# Design review: a helical minibinder against a Nocardiopsis subtilisin inhibitor domain-containing protein

Target sequence: MSICKTFGAVAGAFVIAATMFTGTANAATLETVDADASATYWLAVVPGSLTDPDRPLDWSQATSVTLNCDPATGDHPNPKAACDLIEKSGSIASIEKGAICPKIYMPVTAFASGGEQYRETYPNKVCLNSDKGAVYQF

Starting binder, 68 residues: QRTREENALRAFAALMRSLEGEAGDPGFEEFVRRVVRQARRQAPARRIRRVAEGLSPRARELVEKALQ

Here is the predicted structure of the unmutated complex.
Amino acid sequence: MSICKTFGAVAGAFVIAATMFTGTANAATLETVDADASATYWLAVVPGSLTDPDRPLDWSQATSVTLNCDPATGDHPNPKAACDLIEKSGSIASIEKGAICPKIYMPVTAFASGGEQYRETYPNKVCLNSDKGAVYQF
Amino acid sequence: QRTREENALRAFAALMRSLEGEAGDPGFEEFVRRVVRQARRQAPARRIRRVAEGLSPRARELVEKALQ
């Protein structure tokens, strides 16, 4: 039953007719824009909210890292812990929620792209860190 | 085997493709400058510029300005 679980969104963009070739670069190999990013993540925490017009995203204050999970490398401060948590949970979105979320309104939005497209606004960074563990502790 | 440089270029490409539609915000230009600086620690400018050739015109412009 797992025959349709390919990199659908990425595989179809710039792969000419060879859609069955996962991660195939069709030009200058590893420098193509359509990076085969299944284990490569860009992660960011951006002050602000996706939905609150009084607290728009402030990209100038964003923090971000790269994370690669095969092997666990990148400029993330703890790549192994982050990768292990993602793999244990199946995805960033599925990571088991923590219990700590103070009632302080200083919203932040967590972003991921590459290996997973994920964005979620939290009421504050403590709520984010409690829910996502090592993944967004940077 | 992927190298540190190749991983940085893949992450940079994934980031820029994910966000290229957001390129109109002045705060975003500062963010791109920081992201390009981060990528330059791991990869030469020519390879970053090559990745940028595959982006929208505005996103490519921001990356090229950041590489100056």
């Amino acid at each position: 039953m797992s025959i349709c679980k390919t990199f659908g969104a990425v595989a179809g963009a710039f792969v000419i007719a060879a859609t069955m070739f996962t991660g195939t670069a069709n030009a200058a190999t590893l420098e193509t824009v359509d990076a085969d990013a299944s284990a490569t993540y860009w992660l960011a925490v951006v002050p602000g909210s996706l939905t609150d017009p009084d607290r728009p995203l402030d990209w100038s204050q964003a923090t971000s890292v790269t994370l690669n999970c095969d092997p666990a490398t990148g400029d993330h401060p703890n790549p192994k812990a982050a990768c292990d948590l993602i793999e244990k949970s199946g995805s960033i979105a599925s990571i088991e929620k923590g219990a700590i979320c103070p009632k302080i309104y200083m919203p932040v939005t967590a972003f991921a792209s590459g290996g997973e497209q994920y964005r979620e606004t939290y009421p504050n960074k403590v709520c984010l860190n409690s829910d996502k563990g090592a993944v967004y502790q940077f | 085997q992927r190298t540190r440089e190749e991983n940085a270029l893949r992450a940079f490409a994934a980031l820029m493709r994910s966000l290229e539609g957001e390129a109109g915000d002045p705060g975003f230009e500062e963010f791109v400058r920081r992201v390009v600086r981060q990528a330059r620690r791991q990869a030469p400018a020519r390879r970053i510029r090559r990745v940028a050739e595959g982006l929208s015109p505005r996103a490519r412009e921001l990356v090229e300005k950041a590489l100056q």

The site on the target, a subtilisin inhibitor domain-containing protein from Nocardiopsis, lay across strands bearing Thr40, Trp42, Ser64 and Phe111, flanked by loops bearing Trp59, Ala62 and Asp75. The starting binder met it mainly with helices 1 and 2, while helix 3 reached target Glu31.

Nothing was measured in a lab: all structures and outcomes here were computed predictions. Each trial made one edit to the working design, meaning the best design up to that point, and only improvements were carried forward.

## Helix 1 and helix 3

Trial 1 was L15Q, and what it did, basically, was reduce predicted binding. Binder Leu15 had rested against target Trp42, and with glutamine there the binder could not be placed reliably. A polar amide was probably a poor substitute for a hydrocarbon side chain against the indole ring.

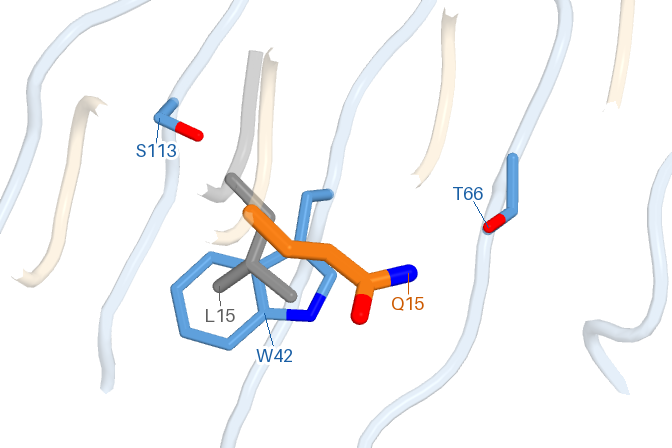
L15Q beside target Trp42, Thr66 and Ser113, with the old side chain in gray, the new one in orange and target residues in blue. Only one of the repeated predictions is pictured each time, with dashes for its possible hydrogen bonds; only those that persist from model to model count as bonds in the text.

Under E6D, in trial 2, the computed affinity did not move. Neither glutamate nor the shorter aspartate at this helix 1 position kept a hold on the target. Elsewhere, binder Glu22 gained a salt bridge to target Arg119, without evident benefit.

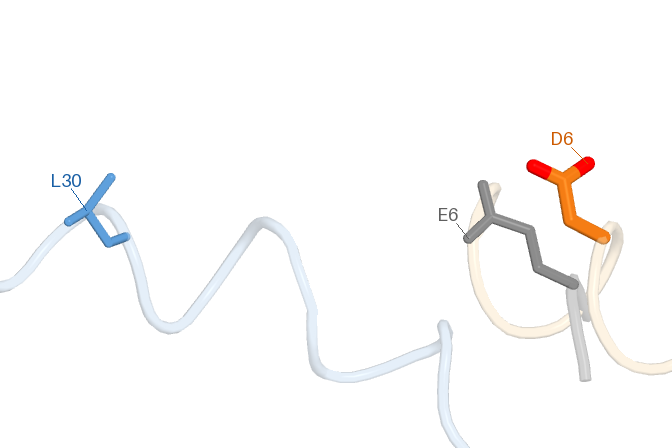
E6D, shown with target Leu30.

In trial 3, the modelled grip of the R10A variant neither tightened nor loosened. Binder Arg10 had only grazed target Ala35, Asp36 and Ala37, and alanine made no lasting contact, while binder Phe31 picked up target Ser64. The long, charged side chain appeared dispensable.

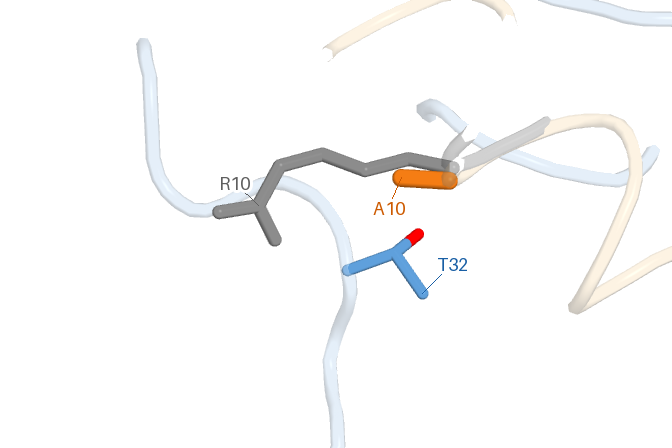
R10A near target Thr32, with the old binder laid onto the new pose.

Once R50K was made in trial 4, the predicted interaction remained as strong as in the working design. Arg50 on binder helix 3 had leaned on target Glu31, a contact that lysine dropped despite sharing its charge. The pose shifted: binder Asn7 hydrogen-bonded to the backbone of target Ser38, and binder Ala11 and Ala39 met target Thr40 and Trp42, respectively. Either the helix 3 contact mattered little or these gains offset its loss.

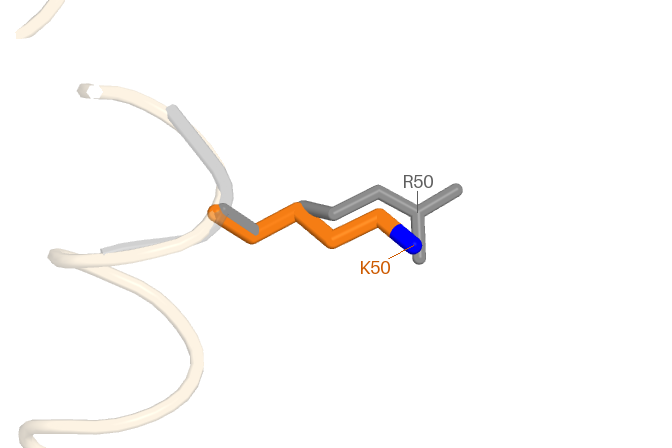
R50K, with the old binder laid onto the new pose and no target residue near enough to draw.

## Helix 1 along the target's strands

Trial 5 was N7R, which, put simply, was predicted to make the binder stick more tightly. Binder Asn7 had only brushed target Thr40, whereas arginine lay against target Asp36. A long, positive side chain plausibly suited that acidic neighbour, although no salt bridge was seen. Binder Ala11 also met target Thr40, binder Phe31 met target Ala44, and binder Glu22 hydrogen-bonded to target Trp59, so the benefit may have been spread over the interface. N7R joined the working design.

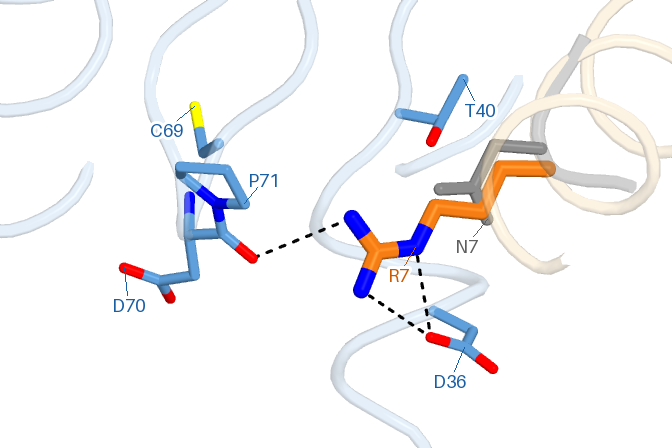
N7R among target Asp36, Thr40, Cys69, Asp70 and Pro71, with the old binder laid onto the new pose.

In terms of predicted binding, A14H in trial 6 was a step backward from the working design. Binder Ala14 had sat just within reach of target Ser113, Gly114 and Gln117, and the histidine variant gave no trustworthy arrangement of the complex. The likely reading was that this gap admitted a methyl group but not an imidazole ring.

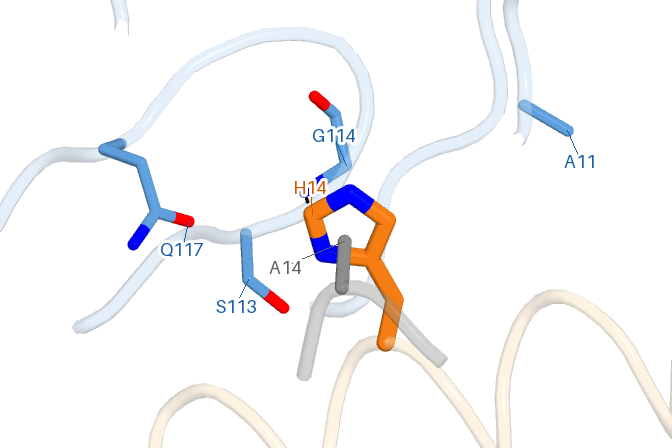
A14H, shown with the target's Ala11, Ser113, Gly114 and Gln117.

Trial 7 was A8L, and its effect was a large boost in predicted binding. Binder Ala8 had scarcely reached target Thr40 and Trp42, while leucine settled against Trp42. The larger aliphatic group probably filled spare room and buried more of the indole. Binder Gln38 also gained a hydrogen bond to that tryptophan, and binder Arg34 lost one to the backbone of target Ser60. The edit was kept, making the working design N7R/A8L.

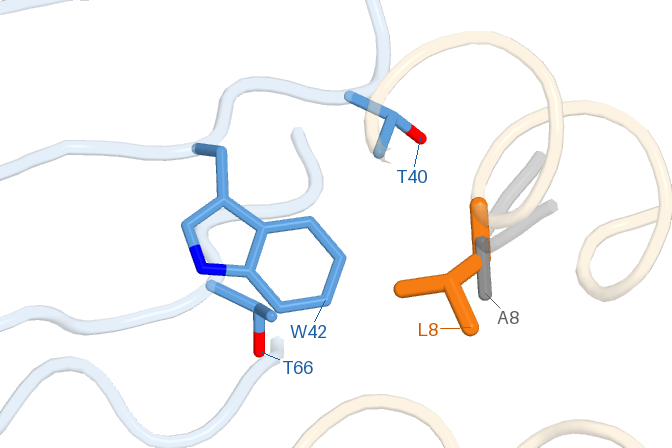
A8L beside target Thr40, Trp42 and Thr66.

## The target's Trp59 loop and the binder's N-terminus

Under D25V, in trial 8, the expected affinity held steady. Asp25, in a binder loop, had skimmed target Leu57 and Trp59, and valine skimmed only Trp59. Binder Leu8 added a contact with target Thr66. Position 25 seemed too peripheral for a hydrophobic side chain to bury useful surface.

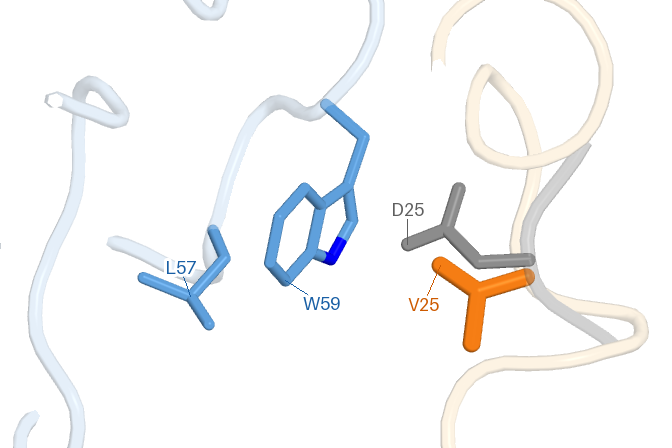
D25V near target Leu57 and Trp59.

In trial 9, the predicted grip of the F31V variant loosened sharply. Phe31 on binder helix 2 had nestled among target Ala44, Trp59 and Ala62, and with valine the docking became uncertain. Valine was probably too short to span the strand and loop as the ring had, and its β-branched shape is also less suited to a helix.

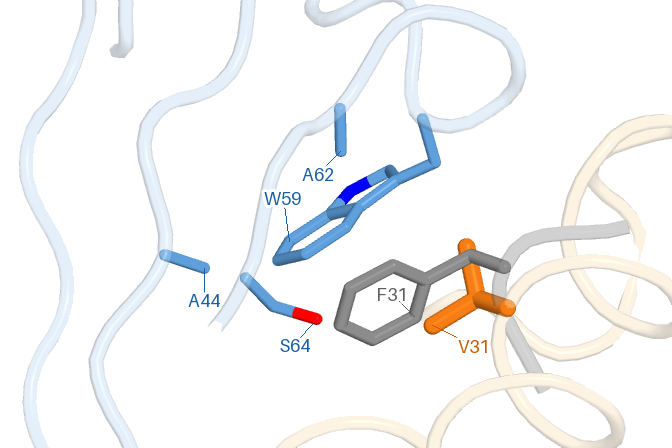
F31V among target Ala44, Trp59, Ala62 and Ser64.

Once D25E was made in trial 10, the computed strength of the interaction was preserved. Glutamate kept the charge and added length, yet it only glanced off target Trp59, where aspartate had lightly met both Leu57 and Trp59. As with valine, this suggested that the loop position contributed little.

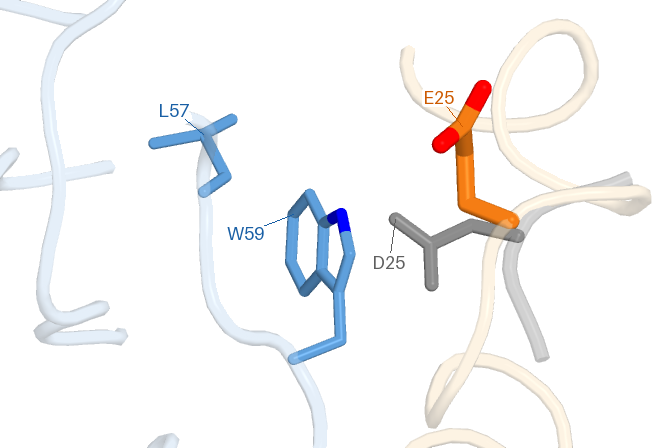
D25E near target Leu57 and Trp59.

Put simply, R2P in trial 11 left the binder predicted to stick just as before. Arg2, in the binder's N-terminal loop, had formed a salt bridge with target Asp36, which proline hardly reached. An ion pair on a presumably mobile, solvent-exposed end may have been worth little.

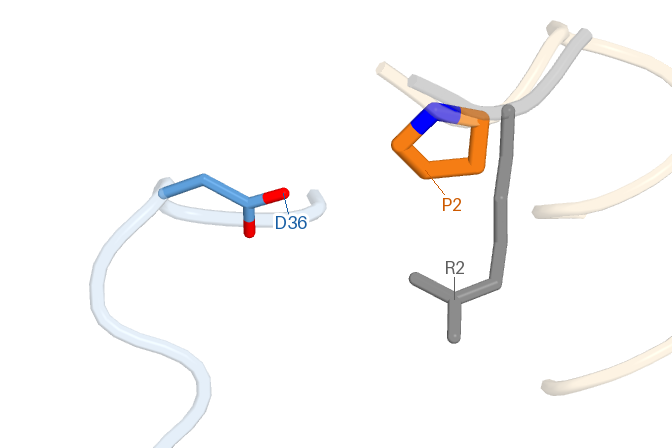
R2P beside target Asp36.

For modelled binding, E22D in trial 12 was a long step backward. Glu22 on binder helix 1 had both lain against target Trp59 and hydrogen-bonded to it. Aspartate, a methylene shorter, kept the contact but lost the bond. Binder Gln38 also lost its hydrogen bond to target Trp42, and new contacts from binder Arg4 and Leu8 to target Asn68 and Thr66 did not compensate. With the charge unchanged, reach was the likely problem.

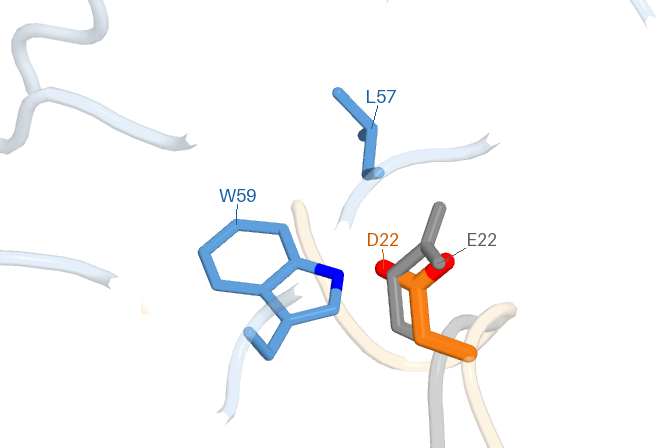
E22D near target Leu57 and Trp59.

What F28M did in trial 13, basically, was leave predicted binding as it was. Methionine on binder helix 2 covered target Trp59 as phenylalanine had, suggesting that a flexible nonpolar chain could replace the ring. Binder Arg7 gained a hydrogen bond to the backbone of target Asp70 and binder Phe31 met target Ser64, while binder Leu19 left target Phe111. Binder Glu22 traded its hold on Trp59 for a salt bridge with target Arg119, so its hydrogen bond alone may not have explained the E22D result.

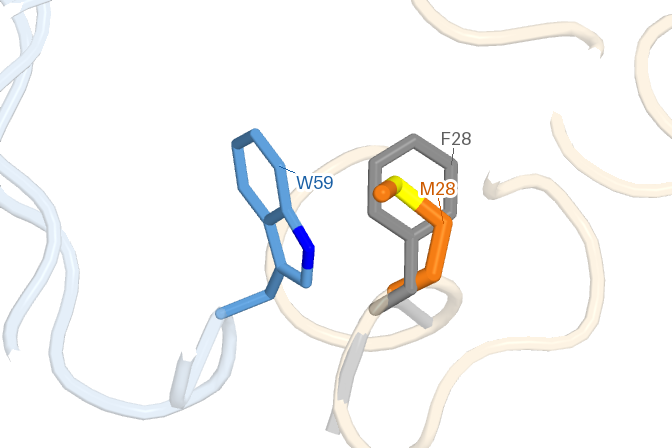
F28M beside target Trp59.

Under L19M, in trial 14, the computed affinity fell steeply. Leu19 on binder helix 1 had fitted against target Trp59 and Phe111, and methionine touched the same rings, while binder Arg4 and Leu8 gained target Asn68 and Thr66. The contacts did not explain the drop. Leucine's branched, less flexible shape may simply have fitted better.

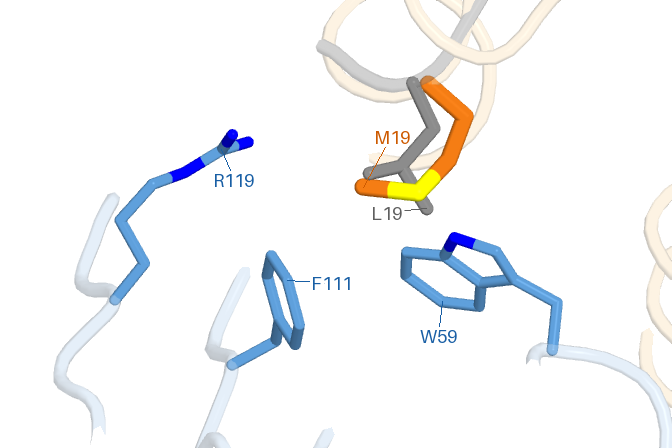
L19M among target Trp59, Phe111 and Arg119.

## The polar rim around target Trp42

In trial 15, the modelled grip of the Q38H variant loosened. Gln38 on binder helix 2 had hydrogen-bonded to target Trp42 and to both the side chain and backbone of Ser64. Histidine instead pressed against target Trp42, Thr66 and Asp75, bonding to Thr66 and Asp75. Binder Ala39 lost contact with Trp42, and binder Arg41 lost its salt bridge to Asp75. The rigid ring apparently replaced the amide's network with a less favorable one.

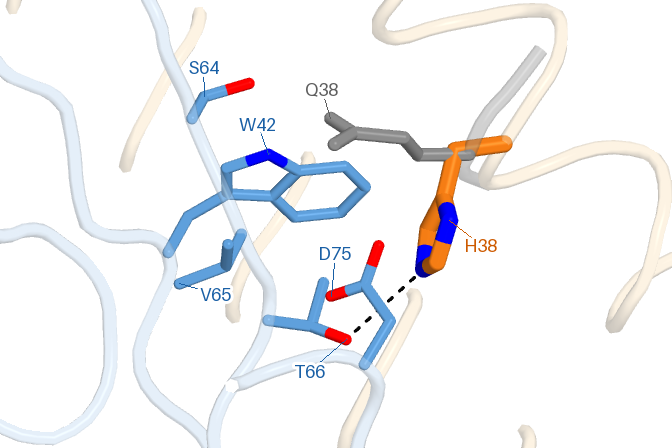
Q38H among target Trp42, Ser64, Val65, Thr66 and Asp75.

Once R7N was made in trial 16, the predicted interaction stayed about as strong as in the working design. Binder Arg7 had by then been resting on target Ala39, and the restored asparagine made only faint contact with target Asp36, Ser38, Ala39 and Thr40. Arginine's earlier advantage was no longer evident, perhaps because binder Leu8 now anchored this end of the helix. Arg7 was retained.

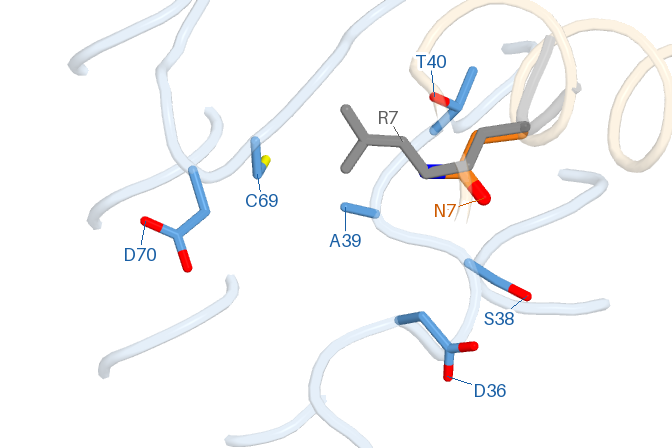
R7N among target Asp36, Ser38, Ala39, Thr40, Cys69 and Asp70.

## The whole interface

The best design overall was N7R/A8L, with a confidently modelled interface and predicted binding far better than that of the start.

Final sequence: QRTREERLLRAFAALMRSLEGEAGDPGFEEFVRRVVRQARRQAPARRIRRVAEGLSPRARELVEKALQ

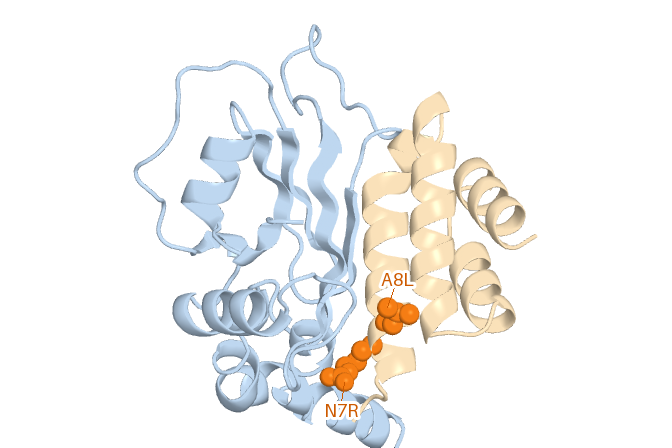
The final complex, with the target in pale blue, the binder in pale orange and the side chains changed by N7R/A8L as orange spheres.

The predictions favored a binder that covered both target Trp42 and Trp59 with well-fitted nonpolar side chains. At Trp42, that meant leucine at binder positions 8 and 15, alongside the untested Phe12, Val35 and Ala39. At Trp59, it meant binder Leu19 and the aromatic Phe31, with either phenylalanine or methionine at position 28. Among the binder's polar residues, they favored the full reach of Glu22 and the amide of Gln38, and the small Ala14 suited the close approach to target Gly114.

Binder positions 2, 6, 10, 25 and 50 tolerated the edits tried, and Arg7 helped only before Leu8 was present. The predictions argued against a polar residue at binder position 15, bulk at 14, shorter side chains at 22 or 31, and even the seemingly mild swaps to methionine at 19 and histidine at 38.